# Shaping a Minibinder for a Thioredoxin Family Protein

Our target was a thioredoxin family protein from Flavobacteriales.

Target sequence: MKKALFILALAFSMQLSAQDKNNWITDYKVALKLSKTQEMPILAFVTDNQKTEASEILNQVFFSSEAYKNIASQVVLLKVDISDSQSYNTRLGIHYLNKRSTHGLALVNQYNDKIGAPLTDFNAENIKSFILFINSKL

We began with this 85-residue minibinder: MKIEELLEKYEKELLEKFEEAYENGADEEEFFEIYDKVYKEVYKEYKELNGELSEEEEEELDYLMLALFKKLKEIIRKKRREKEA

Structure prediction before any mutation:
Amino acid sequence: MKKALFILALAFSMQLSAQDKNNWITDYKVALKLSKTQEMPILAFVTDNQKTEASEILNQVFFSSEAYKNIASQVVLLKVDISDSQSYNTRLGIHYLNKRSTHGLALVNQYNDKIGAPLTDFNAENIKSFILFINSKL
Amino acid sequence: MKIEELLEKYEKELLEKFEEAYENGADEEEFFEIYDKVYKEVYKEYKELNGELSEEEEEELDYLMLALFKKLKEIIRKKRREKEA
């Protein structure tokens, strides 16, 4: 019993440690200002914060990668929490992803316009293509 | 009343607000806030006229409002390019 509880607690902690460790900006106005002053694009992560198969793939393939760690130092990181379907964050997510989606990644410029196509279908091939795309714009 | 018919009422208002904001030197958050406010007004009026929106109706509203927002942002981009040229 005690060992099983410790293993569950450790697994839960490992789950949190596998998530991205960067500090994400949550206010898009701050992200836009930083993008302008630092001359860097914004990497927007739209999420309803639900743990899903898609979120696990993204964590394992994108956020854990060396490619992302390198990208993260060259972009403004913006998290768009869409848990409230009527918040302006939900419309911001629709703007960035071209549709109402529970999750996605988009590259955004200082004018709050998308750069290229967003990523909403999380698989290894699509994530690899999105990484190449981001790097082409850095 | 259909969503498209309701939006005809609001399209002129949104364009006028975008043009006024541009002439007053608005930043990007002001354009987005105008779009968000009008979306909420359309949503509220549609709900008052027709009742709770279905998932399909909500998706249609999202699509049409996003298309309108993109159209108006392109008008602003053109104005910026002409001023900077």

The target's site included the helical residues Y28, K29, Y88, R91, L92, I94 and H95, along with loops carrying N98, R100, Y111, D113 and K114. The binder faced it with its second and third helices.

In each round, a script mutated the current lead, meaning the best design so far. Every structure and binding outcome here was predicted by a computer model, and none was measured.

## The second helix and its neighbors

Round 1 combined E28Q and E33W in the second helix with F69N and R77K in the third, and ranked far lower than the start. Originally, binder E28 and F69 had rested against target Y111 and H95, while E33 and R77 formed salt bridges to target K29 and D113. The variant could not be placed reliably, so we couldn't trace the damage to any one mutation.

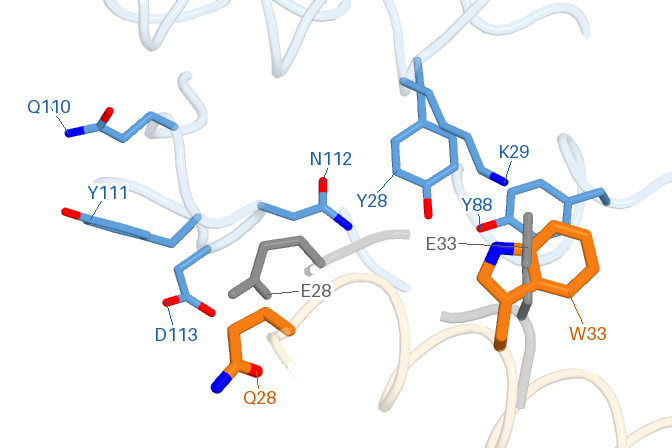
E28Q and E33W near target Y28, K29, Y88 and Y111, with old side chains gray, new ones orange and target residues blue. Only one of the repeated predictions is pictured each time, with dashes for its possible hydrogen bonds; a bond that most other predictions lack is treated as absent in the text.

Round 2 tried F32L, which was predicted to bind worse. The phenylalanine had nestled among target Y28, Y88, R91 and L92, and leucine no longer reached R91. A few contacts appeared elsewhere, but the broad aromatic ring probably filled this spot better.

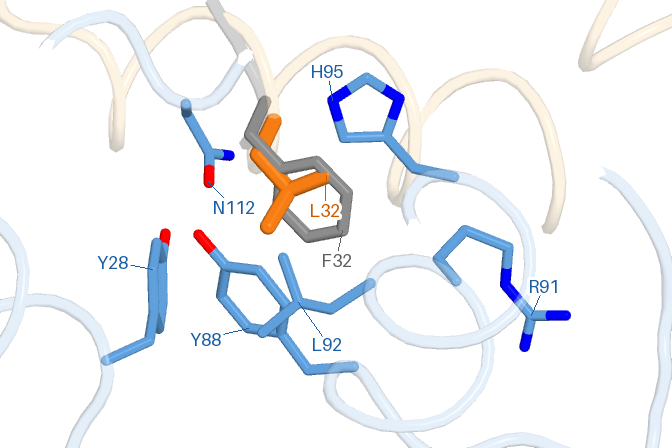
F32L among target Y28, Y88, R91 and L92.

In round 3, E29H scored above the start and became the current lead. Like the glutamate, histidine lay against target Y28 and K29, but it added a backbone hydrogen bond with Y28. Nearby, binder E33 traded its salt bridge with target K29 for a hydrogen bond to Y28. Closer engagement of that tyrosine may explain the gain.

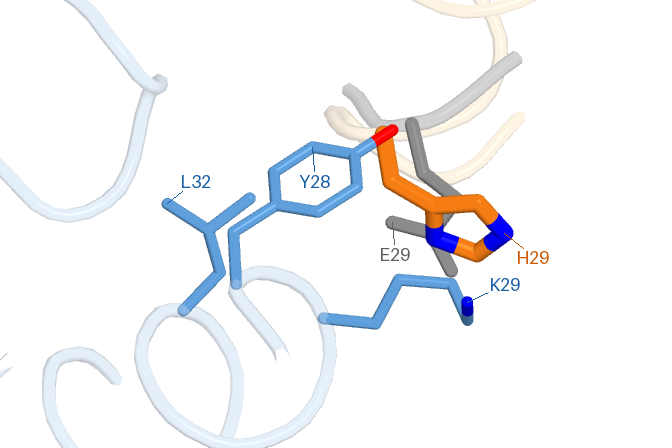
E29H beside target Y28, K29 and L32.

Round 4 brought E33G, and the design ranked lower. The hydrogen bond to target Y28 disappeared, leaving glycine only grazing target Y88. Glycine also tends to destabilize helices, which may have added to the cost.

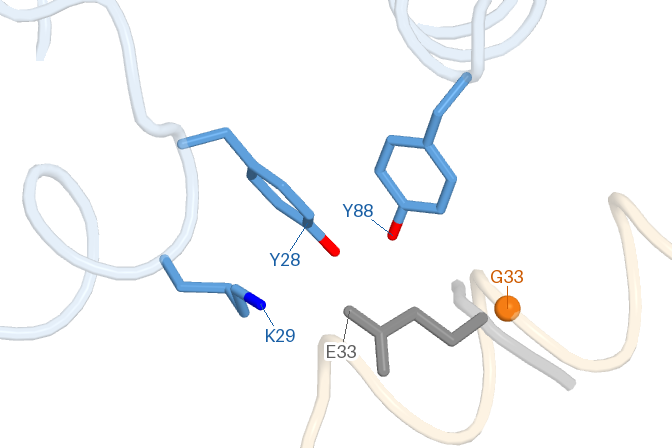
E33G near target Y28, K29 and Y88.

## Along the target from Y88 to R100

Round 5 took us to the third helix with D62S, which was computed to be unfavorable. Aspartate had touched target I94 and formed a salt bridge with R100. Serine still hydrogen-bonded to that arginine, but apparently this couldn't replace the charge pairing and the I94 contact.

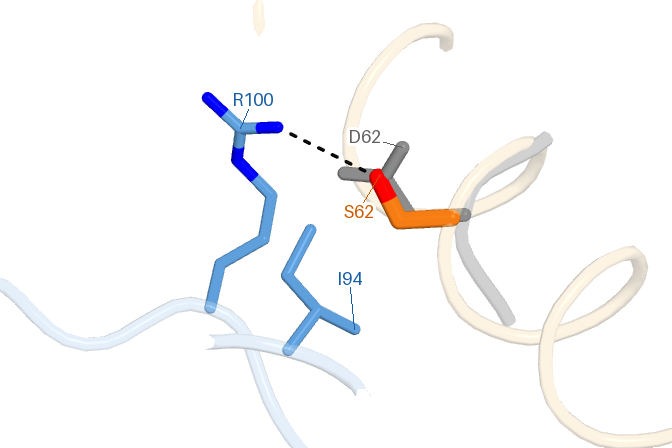
D62S with target I94 and R100.

With E33D in round 6, the design ranked higher, giving us a new current lead. The shorter side chain moved its hydrogen bond from target Y28 to Y88, and binder F32 lost touch with Y28. Since the charge was unchanged, the benefit plausibly came from reach and geometry.

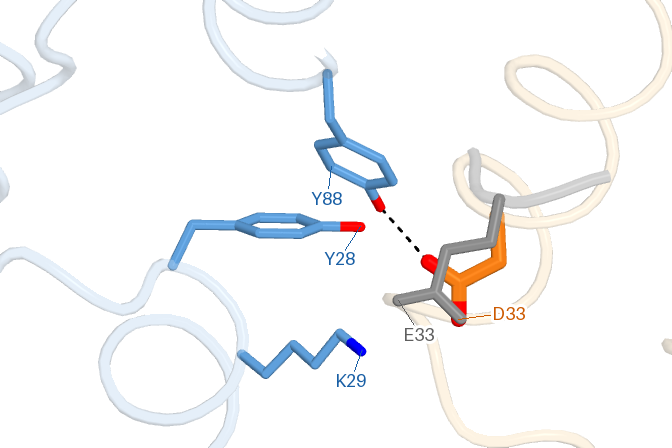
E33D near target Y28, K29 and Y88.

Round 7 bundled K40M, E58L, F69Y and K73L, and scored about level with the current lead, which stayed. Methionine replaced a positive charge near target R91 with packing, and binder L58 leaned on target R100. Meanwhile, binder Y69 only brushed target H95, and L73 gave up a salt bridge to target D113 and a hydrogen bond to the Y111 backbone. Gains and losses may have canceled.

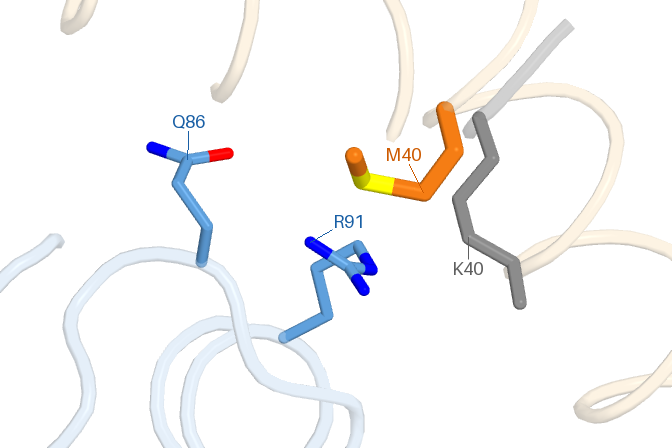
K40M near target Q86 and R91.

Round 8 tested K40M alone, and the ranking hardly moved. Methionine again settled against target R91, where lysine had set like charges close together. That sounds like good chemistry, yet it brought no clear predicted benefit, and the current lead kept its lysine.

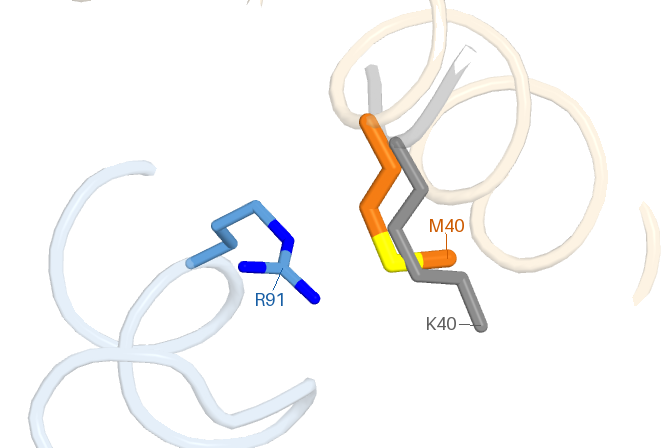
K40M beside target R91.

## The third helix and the target's loops

In round 9, R80K scored below the current lead. Near the end of the binder's third helix, arginine had lain against target Y111, whereas lysine found no lasting partner. Both are positive, so arginine's longer reach or flat guanidinium group probably mattered.

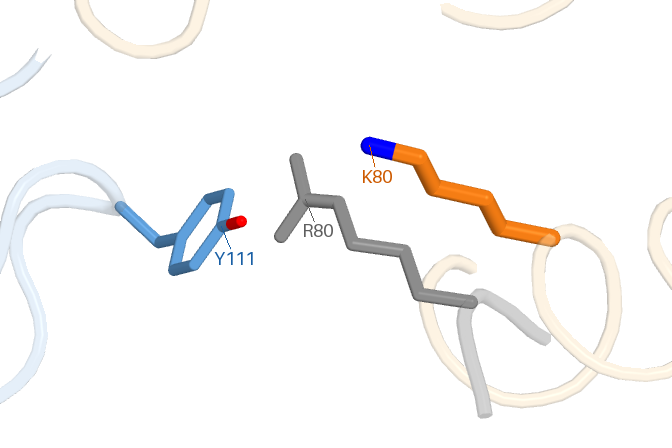
R80K beside target Y111.

Round 10 introduced D33S, D62E, L66I and R77K, and predicted binding was far worse. Binder S33 kept the hydrogen bond to target Y88, and E62 kept the contacts with target I94 and R100. However, binder I66 lost target N98, and K77 lost the salt bridge to target D113. Those losses were plausible culprits, though neither was tested alone.

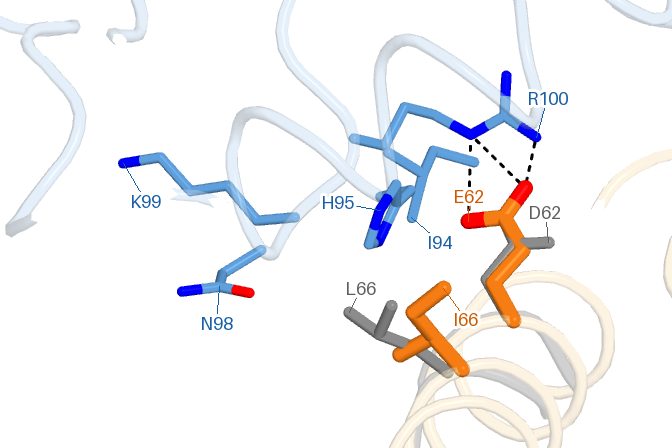
D62E and L66I near target I94, H95, N98 and R100.

Round 11 combined E13Y, H29E, L61I and K70R, ranked about the same, and was not carried forward. Binder positions 13 and 61 had no stable contact with the target before or after. Returning to glutamate at 29 gave up target Y28, while binder R70 added a hydrogen bond to the backbone of target H95. One change may have offset the other.

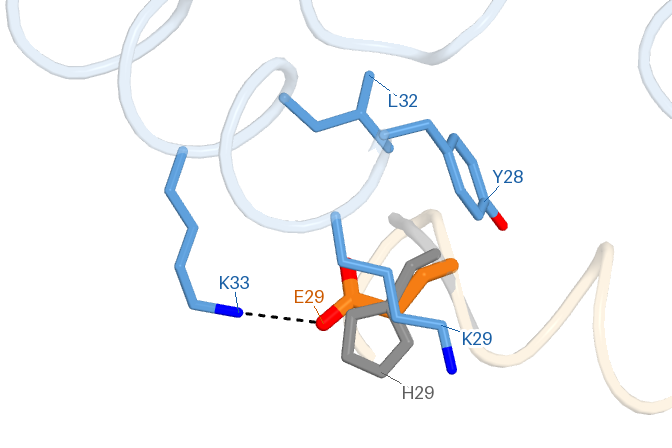
H29E near target Y28, K29, L32 and K33.

R80M, in round 12, was computed to be unfavorable. Methionine lost the contact with target Y111, just as lysine had. Neither a positive charge nor a flexible hydrophobic chain seemed enough to stand in for arginine.

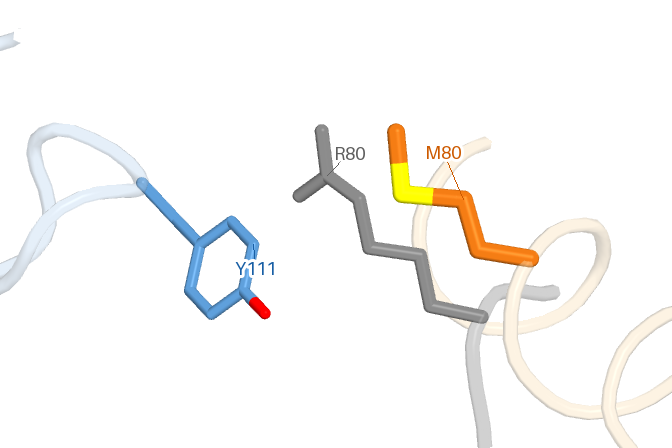
R80M beside target Y111.

## Across both binding helices

Round 13 made E28M, D36S, Y39K and L66N together, and scored far below the current lead. The model found no dependable binding arrangement, so we could reason only from what was removed. Binder E28 had touched target Y111, D36 had formed a salt bridge with target R91, and Y39 had leaned on that same arginine. Binder L66 had sat against target H95 and N98. Removing an acid and adding a lysine near R91 may have been especially costly.

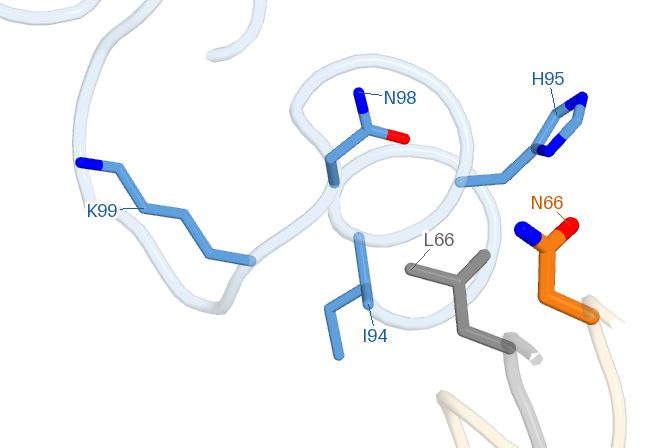
L66N near target I94, H95 and N98.

For round 14, the mutations were E28L, D62E, K73E and R77Y, and the design ranked far lower. Again, its placement was uncertain. In the current lead, binder E28 met target Y111, D62 paired with target R100, and both K73 and R77 paired with target D113. Reversing one positive charge and removing the other probably made that aspartate a poor neighbor, although the other mutations could have contributed.

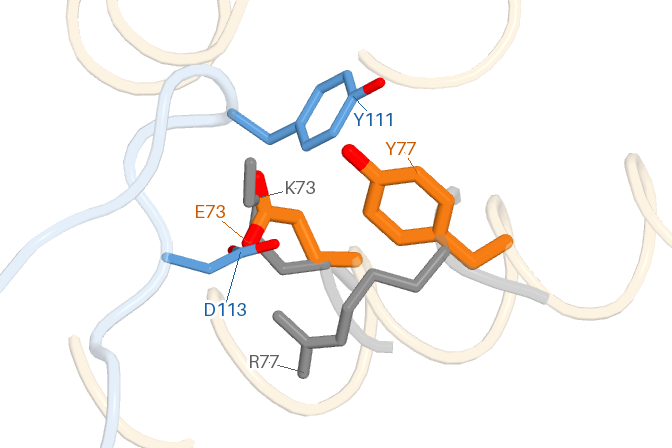
K73E and R77Y near target Y111 and D113, with the variant laid onto the earlier design's pose.

Round 15 combined K40M, E58L, Y63K and K70Y, which were predicted to bind better together and gave us the next current lead. Binder K70 had hydrogen-bonded to target N98 while sitting near the positive K114. Tyrosine removed that like-charge pairing, rested against target H95, and hydrogen-bonded to H95, its backbone and K114.

Binder M40 lay against target R91, L58 only skimmed target R100, and position 63 still had no steady partner. Elsewhere, binder Y39 gained a hydrogen bond to target R100. Because K40M alone had been neutral, the new tyrosine was an appealing explanation, but the credit belonged to the combination.

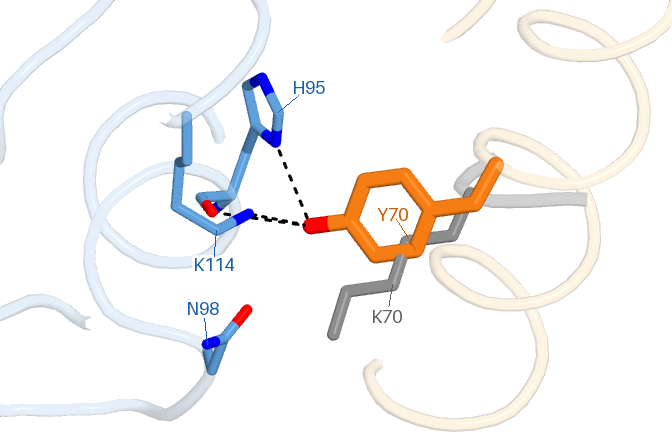
K70Y with target H95, N98 and K114.

Round 16 tried F32Y, which scored below the current lead. Tyrosine kept the packing with target Y88, L92 and H95 and added Y28. It also hydrogen-bonded to the backbone of target R91 and L92, but stopped packing against R91, as leucine had in round 2. That shared loss, or the cost of burying a hydroxyl, may have outweighed the new bonds.

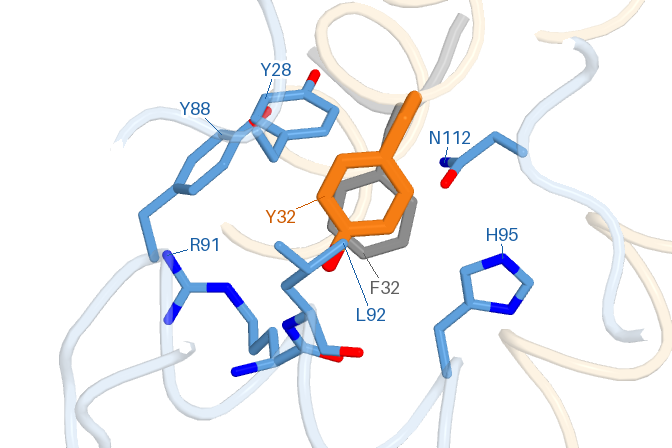
F32Y among target Y28, Y88, R91, L92 and H95.

## The whole interface

The best design came from round 15 and carried E29H, E33D, K40M, E58L, Y63K and K70Y. It ranked far higher than the start, with a confidently predicted interface.

Final sequence: MKIEELLEKYEKELLEKFEEAYENGADEHEFFDIYDKVYMEVYKEYKELNGELSEEELEELDKLMLALFYKLKEIIRKKRREKEA

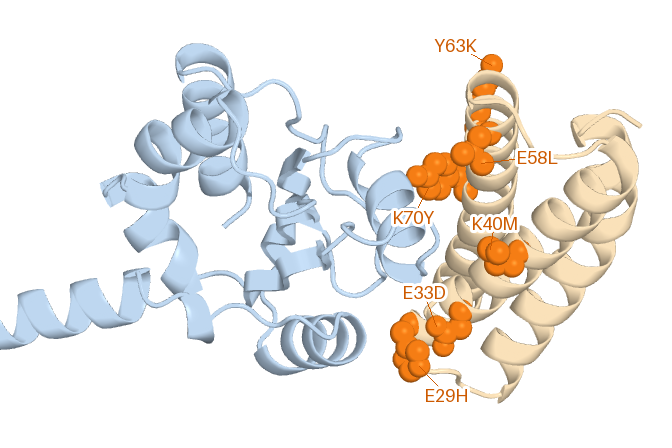
The final complex, with the target pale blue, the binder pale orange and side chains that differ from the start as orange spheres.

So what did this target want? On the binder's second helix, the predictions favored histidine at 29 against target Y28, phenylalanine at 32 among target Y88, R91, L92 and H95, and aspartate at 33 for target Y88. Binder D36 and Y39 held target R91, though neither was tested alone.

On the third helix, they favored aspartate at 62 for target R100 and arginine at 80 for target Y111. With evidence only from combinations, the best design also placed L66, F69 and Y70 around target H95, and positive side chains at 73 and 77 beside target D113.

The predictions argued against leucine or tyrosine at binder position 32, glycine at 33, serine at 62, and lysine or methionine at 80. Every combination that replaced binder R77 also ranked far lower, so that arginine looked worth keeping.